Client: The target is a YbaY family lipoprotein from Gammaproteobacteria: MTDTTQIALNIVYSIGQAEQPAGMTVTLTDITHADKAKTVFATGANSAPSSPCAYTFNIDKSTIVFGNQYQVTVNVKTDAGTQYQDTRTFSLVADNDAHVFGLKLSRQ

My starting design is a 72-residue minibinder: MLKILKKEQKGENIVYDVELDGIKFKVYVDYSPNHNEYFTIVKDKGKYYWVGEDFPDLEKWAKKLVEKLKKQ

Co-folded model of the target and the binder:
């Protein structure tokens, strides 16, 4: 049985009227040691929610190491091929019910 | 009337239990170093709302809430 905690990402992005969101990726990586980065969560979809949106997912508490640095990256790709991205570095505490972050995606 | 019932540091978040006009909810304050900006996120009935983005008309009470929280 896996004990989990929630990550809640609150995401905003602004795209031009002539394009539509066509895909979204979310990754969470333990980057404490840059040459040994470890993916904790990853997903990809051929669609993306309209902005603003919340994206929530659960991770195993056993993957959280107090004091480590975690990085989340959200990327939205449009049907025109334009990418919007934000990256956020933070720490995590396994005992929290939820970890709540805001991301403002910038055109790349 | 806005009442702050509880303030607690939970990891990277400052979490407030608040009551506005008799309705209780949670507010999460998230500081983003990359943006040098505080993000205020309301959780209500299991859903998260970014203050000022999801409901622009909420800006008035959200502004009052943010000002009150800065005095903590």
């Amino acid at each position: 049985m896996t004990d989990t905690t929630q990550i809640a990402l609150n995401i905003v992005y602004s795209i031009g009227q002539a394009e539509q969101p066509a895909g979204m990726t979310v990754t969470l990586t333990d980057i404490t040691h840059a040459d040994k980065a470890k993916t904790v969560f990853a997903t990809g979809a051929n669609s993306a929610p309209s902005s603003p949106c919340a994206y929530t997912f659960n991770i195993d508490k056993s993957t959280i190491v107090f004091g480590n640095q975690y990085q989340v990256t959200v990327n939205v790709k449009t049907d025109a091929g334009t990418q919007y991205q934000d990256t956020r570095t933070f720490s995590l505490v396994a005992d929290n019910d939820a970890h709540v972050f805001g991301l403002k995606l910038s055109r790349q | 009337m806005l009442k702050i019932l509880k303030k607690e540091q939970k990891g990277e978040n400052i979490v407030y239990d608040v009551e506005l006009d008799g309705i209780k909810f949670k507010v999460y304050v998230d500081y983003s170093p990359n943006h040098n900006e505080y993000f205020t996120i309301v959780k209500d009935k299991g859903k998260y709302y970014w203050v000022g983005e999801d409901f622009p008309d909420l800006e008035k009470w959200a502004k009052k809430l943010v000002e009150k929280l800065k005095k903590q």

How does it sit?

Consultant: Every structure and outcome here is a computer prediction, with nothing measured. The binder lays its strands across the target's. Binder Tyr28, Phe39, Ile41, Tyr48 and Trp50 cover a surface including target Asn10, Val12, Val100 and Gly102, while binder Glu12 and Asn13 hydrogen-bond to target backbone. Salt bridges join binder Asp30 to target Arg88 and binder Glu37 to target Lys104. This design is the reference until a mutant outperforms it.

Client: What about changing the binder's isoleucine 41 to valine, in strand 4?

Consultant: It underperforms in silico. Valine still touches target Asn10 and Val100, but binder Glu12 and Asn34 lose hydrogen bonds to target backbone. The shorter side chain may seat the sheet differently.

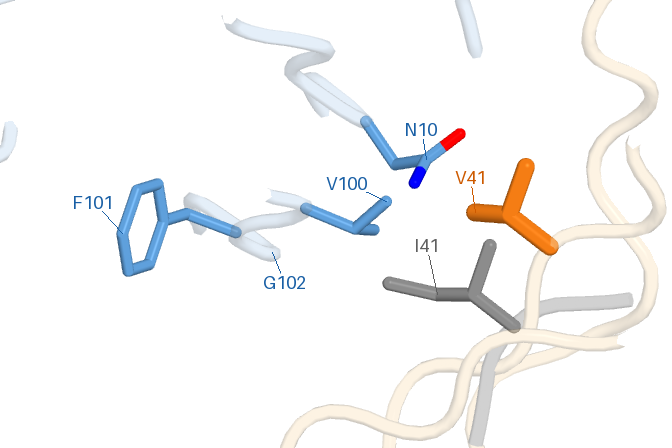
Isoleucine 41 to valine near target Asn10 and Val100, with the old side chain gray, the new orange and target residues blue. These views use one predicted model apiece and draw its polar contacts as dashes; the discussion ignores those that don't recur across predictions.

Client: And tryptophan 50 to phenylalanine, in strand 5?

Consultant: This mutant underperforms the reference. Tryptophan spans target Asn10, Val12 and Gly102 through Lys104, whereas phenylalanine meets only Asn10 and Pro52. The smaller ring apparently cannot replace that coverage.

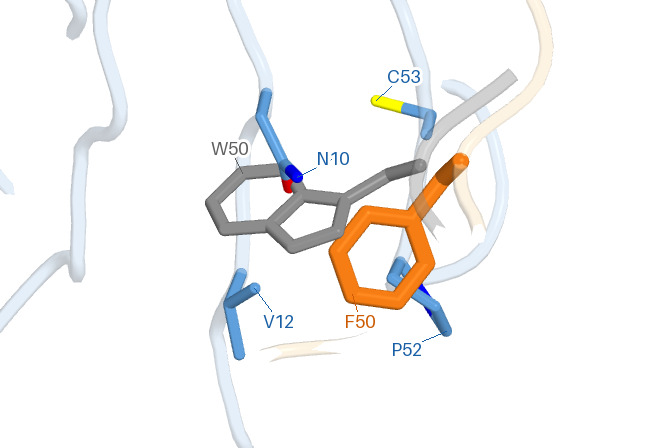
Tryptophan 50 to phenylalanine, with target Asn10, Val12 and Pro52.

Client: Asparagine 34 to glutamine, in a loop?

Consultant: In silico, it underperforms. A hydrogen bond to target Thr87's backbone gives way to one with Asp86, and binder Phe39 and Trp50 lose touch with target Lys104. The amide's reach seems to matter.

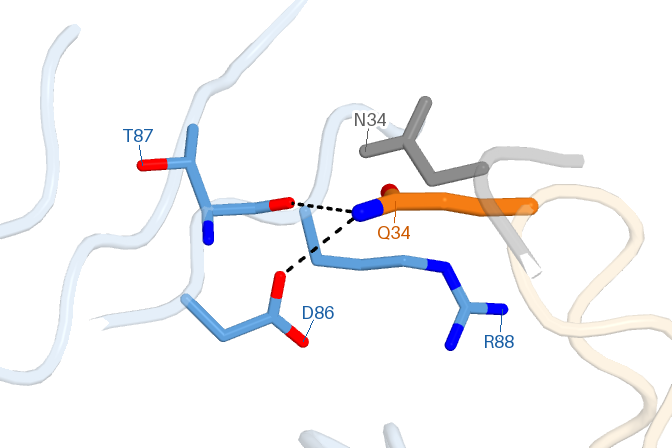
Asparagine 34 to glutamine, with target Asp86, Thr87 and Arg88.

Client: What about serine 32 to aspartate, in strand 3, with isoleucine 41 to serine?

Consultant: The pair underperforms badly, and the binder cannot be placed reliably. Ser32 only grazes target Arg88 in the reference, while Ile41 rests against target Asn10 and Val100. Losing that hydrophobic bulk could hurt, but neither substitution is isolated.

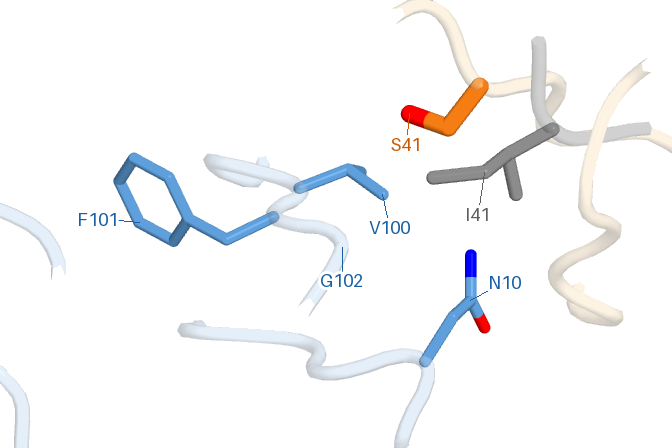
Isoleucine 41 to serine, with target Asn10 and Val100.

Client: Tyrosine 31 to histidine, in strand 3?

Consultant: That underperforms. Tyrosine's backbone hydrogen-bonds to target Arg88, but histidine holds no lasting contact. The binder shifts, and its Glu37 loses the salt bridge to target Lys104. Perhaps the tyrosine ring helps position its own strand.

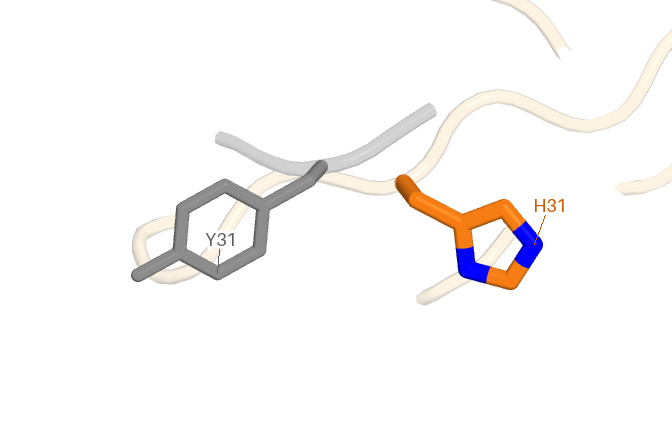
Tyrosine 31 to histidine, with no target residue close enough to draw.

Client: Tyrosine 28 to lysine plus tyrosine 48 to aspartate, in strands 3 and 5?

Consultant: Together they underperform by a wide margin. Both tyrosines lie against target Val100. In the mutant's altered pose, the lysine hydrogen-bonds to target Asn10 and the aspartate meets target Pro52. Charges plausibly suit the nonpolar patch poorly, though the blame cannot be divided.

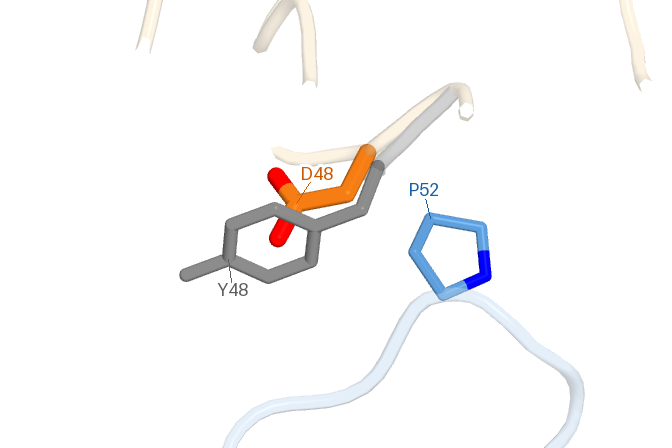
Tyrosine 48 to aspartate, with target Pro52.

Client: And tyrosine 48 to histidine?

Consultant: It comes out about level with the reference. Tyrosine hydrogen-bonds to target Gln6 and touches Ala8, Thr56 and Val100, while histidine keeps no consistent contact. Those interactions therefore look dispensable.

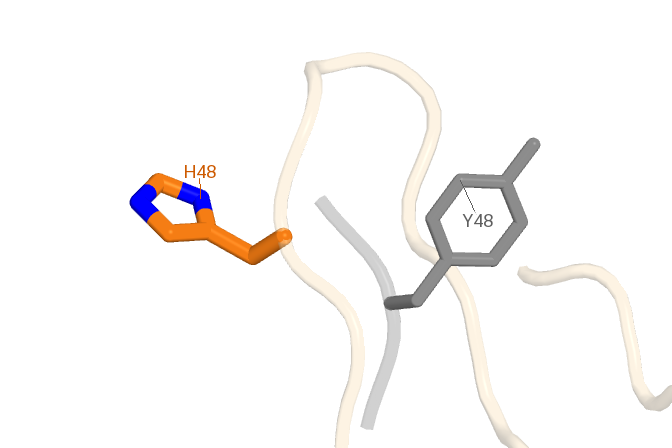
Tyrosine 48 to histidine, with no target residue near enough to show.

Client: Tryptophan 50 to valine, with aspartate 54 to valine in a loop?

Consultant: The result is essentially unchanged, so the reference stays. The binder moves, and its Val50 meets target Pro52, Cys53 and Ala54 instead of tryptophan's patch. Binder position 54 gives up a faint contact with target Pro52. The new seating or the second substitution may offset the missing ring.

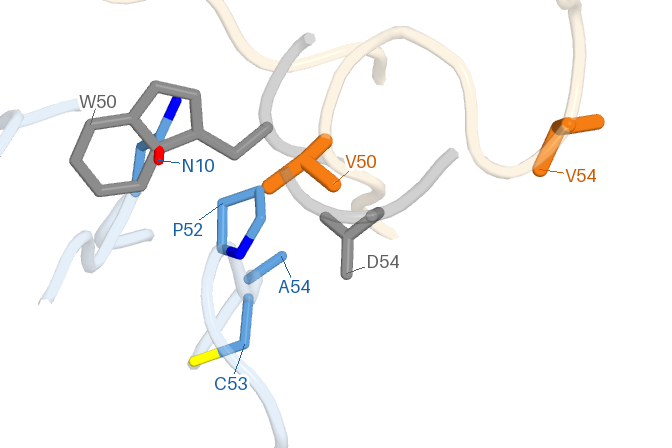
Tryptophan 50 and aspartate 54 to valine, with target Pro52, Cys53 and Ala54.

Client: Isoleucine 41 to leucine?

Consultant: It roughly ties in silico and is not kept. Leucine retains target Asn10 and Val100 and adds Ala8 and Ala54, but the binder shifts and loses hydrogen bonds to target Gln6 and Thr87. Gains and losses may cancel.

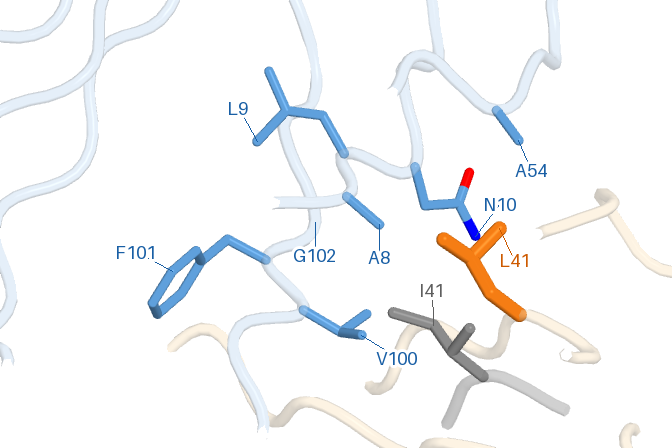
Isoleucine 41 to leucine, with target Ala8, Asn10, Ala54 and Val100.

Client: Glutamate 37 to tryptophan, in strand 4?

Consultant: This one underperforms. The salt bridge to target Lys104 disappears, tryptophan finds no stable partner, and the pose changes. A carboxylate seems better suited to that lysine than a bulky neutral ring.

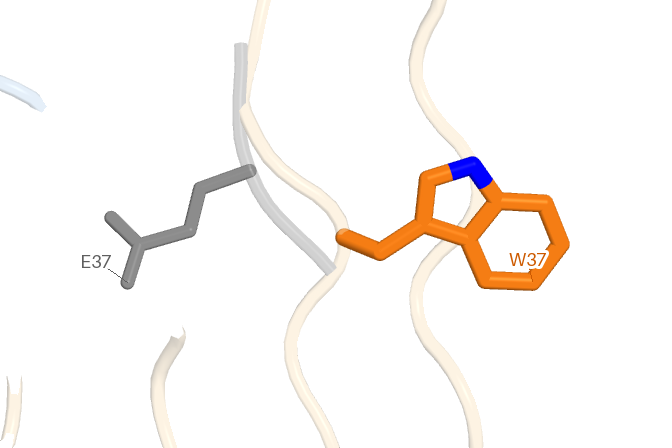
Glutamate 37 to tryptophan, with no target residue in drawing range.

Client: What about glutamate 12 to tyrosine and aspartate 54 to glutamine, both in loops?

Consultant: The pair outperforms in silico and becomes the reference. Like glutamate, tyrosine lies against target Phe90 and Phe101 and hydrogen-bonds to Ser91's backbone. Glutamine lacks even aspartate's glancing contact with target Pro52. An uncharged ring may suit the phenylalanines better, but either substitution could be responsible.

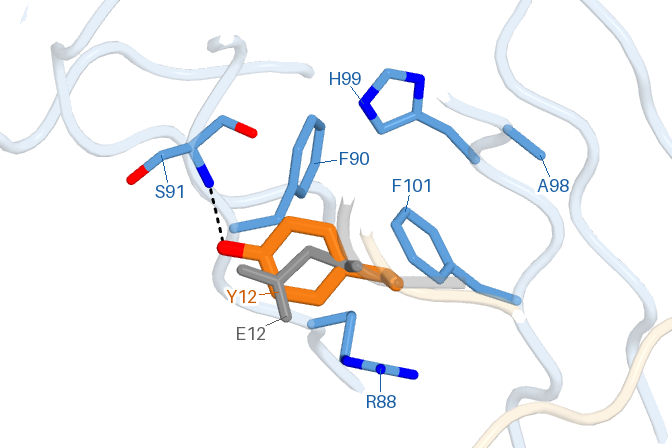
Glutamate 12 to tyrosine, with target Phe90, Ser91 and Phe101.

Client: From there, glutamate 53 to leucine, in a loop?

Consultant: It underperforms heavily. Glutamate touches target Pro52, whereas leucine makes no persistent contact. Binder Ile41 also loses target Asn10, and binder Trp50 loses target Gly102. These changes do not readily explain so large a drop.

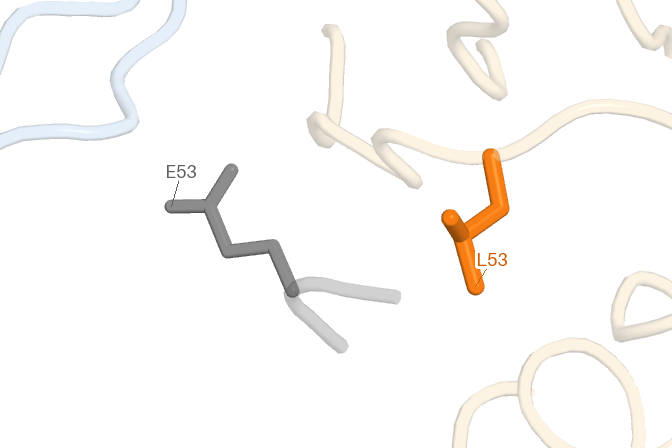
Glutamate 53 to leucine, with no target residue close enough to draw.

Client: Asparagine 13 to tyrosine, in strand 2, with tyrosine 48 to leucine?

Consultant: This mutant severely underperforms, with no trustworthy pose. In the reference, both positions touch target Val100, and the asparagine also bonds to its backbone. Since position 48 tolerates histidine, I suspect position 13, though leucine may contribute.

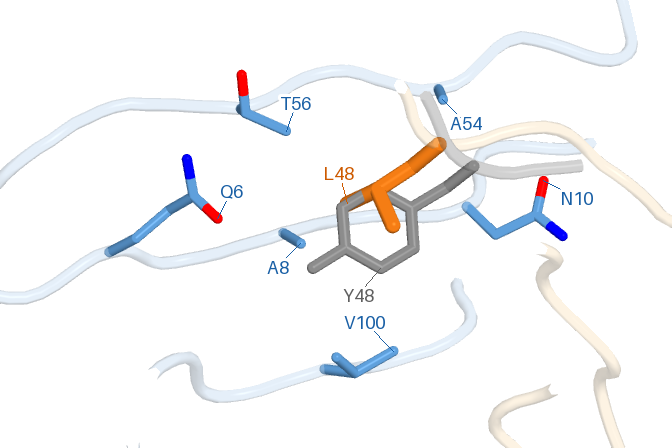
Tyrosine 48 to leucine, with target Gln6, Ala8, Thr56 and Val100.

Client: Tyrosine 12 to tryptophan with glutamate 37 to threonine?

Consultant: The combination underperforms. Tryptophan preserves tyrosine's contacts and also leans on target Ser91, while threonine drops the salt bridge to target Lys104. The lost charge pair is a plausible cause, but it is not separated from the larger ring.

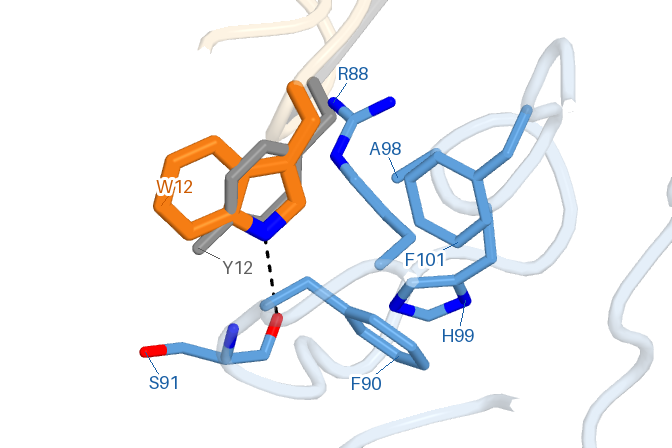
Tyrosine 12 to tryptophan, with target Phe90, Ser91 and Phe101.

Client: Asparagine 13 to histidine with tryptophan 50 to leucine?

Consultant: In silico, they underperform sharply. Histidine still touches target Val100 but loses the backbone hydrogen bond and the Ala98 contact. Leucine keeps target Asn10, trading Val12 and Gly102 for Pro52. Both losses may count.

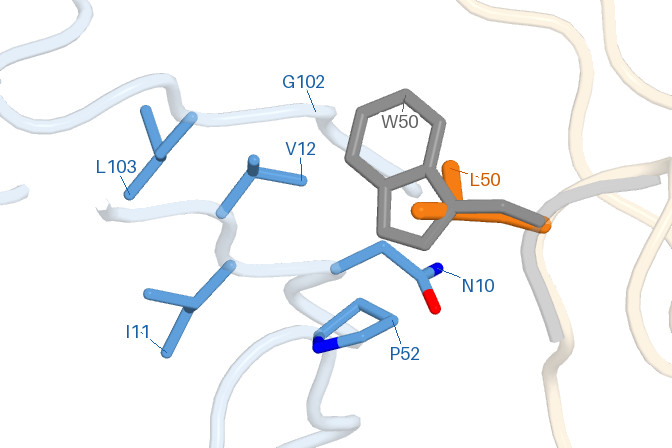
Tryptophan 50 to leucine, with target Asn10, Val12, Pro52 and Gly102.

Client: Tyrosine 31 to lysine?

Consultant: Lysine underperforms by a long way. The backbone hydrogen bond to target Arg88 goes, the binder moves, and its His35 and Glu37 lose their links to target Asp86 and Lys104. As with histidine, this suggests tyrosine supports the local geometry.

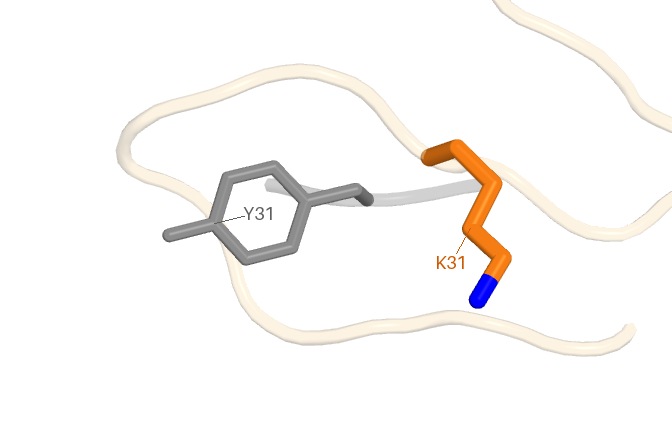
Tyrosine 31 to lysine, with no target residue near enough to show.

Client: Asparagine 13 to aspartate?

Consultant: It greatly underperforms. Aspartate merely brushes target Val100, losing the backbone hydrogen bond and the Ala98 contact. The shapes are similar, but asparagine's amide can donate a hydrogen bond and a carboxylate cannot, which probably matters here.

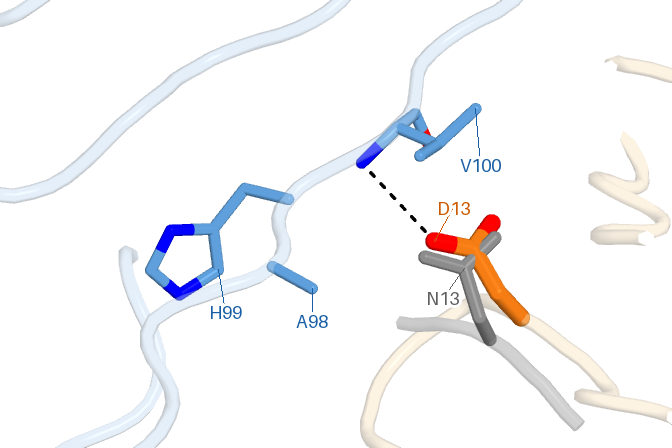
Asparagine 13 to aspartate, with target Ala98, His99 and Val100.

Client: Tyrosine 12 to valine?

Consultant: Valine outperforms in silico and is carried forward. It keeps target Phe101 while giving up Phe90 and the Ser91 hydrogen bond. Elsewhere, new hydrogen bonds join binder Ser32 to target Arg88 and binder His35 to target Lys104's backbone. A compact hydrophobic side chain may let the binder settle better.

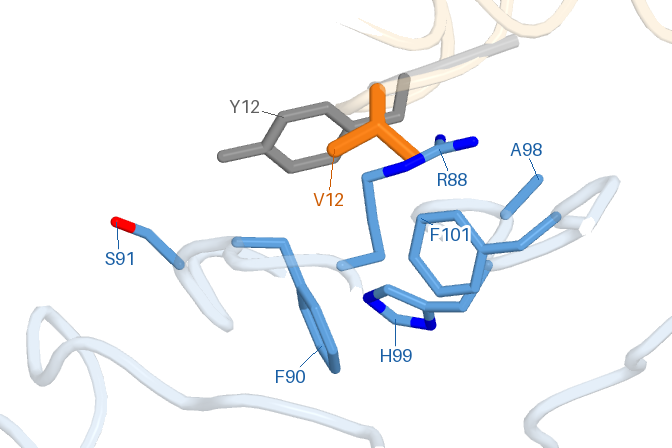
Tyrosine 12 to valine, with target Phe90, Ser91 and Phe101.

Client: Tryptophan 50 to methionine?

Consultant: Against the new reference, it underperforms. Methionine keeps target Asn10 but loses target Val12 and Gly102. A flexible chain seems a poor substitute for the broad ring in this pose.

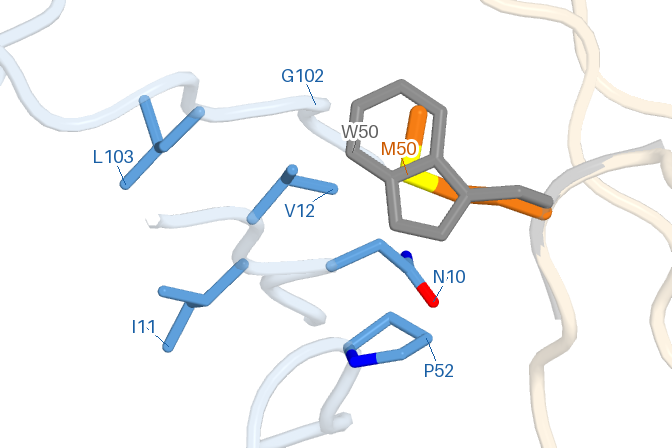
Tryptophan 50 to methionine, with target Asn10, Val12 and Gly102.

Client: Which design is best overall?

Consultant: The one carrying glutamate 12 to valine and aspartate 54 to glutamine. It far outperforms the start in silico, with a confidently predicted interface. Its sequence is: MLKILKKEQKGVNIVYDVELDGIKFKVYVDYSPNHNEYFTIVKDKGKYYWVGEQFPDLEKWAKKLVEKLKKQ

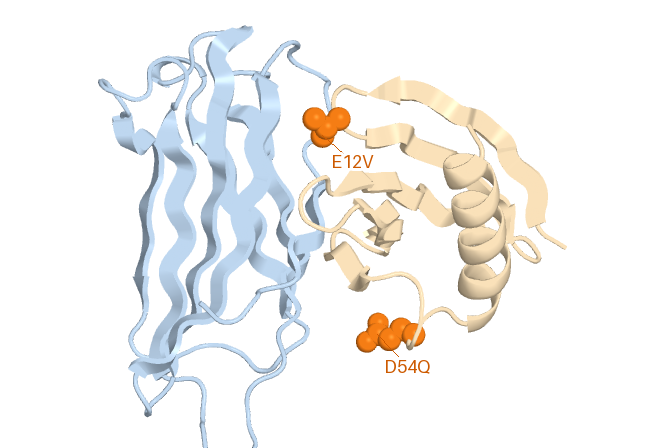
The final complex, with the target pale blue, the binder pale orange and the changed side chains, Val12 and Gln54, as orange spheres.

Client: So what does this target want from a binder?

Consultant: The predictions favor a compact hydrophobic residue at binder position 12 against target Phe101, asparagine at 13 for target Val100's backbone, and isoleucine or leucine at 41. Tryptophan at 50 is favored over phenylalanine or methionine, although valine ties when paired with valine at 54. Binder Asp30 and Phe39 also sit in the interface, but are never varied.

Around target Asp86, Arg88 and Lys104, the predictions favor keeping binder Tyr31, Asn34 and Glu37, and beside target Pro52, binder Glu53. Position 48 tolerates histidine. They argue against charging binder positions 28 and 48 together, shrinking 41, removing the acid at 37, or putting one at 13.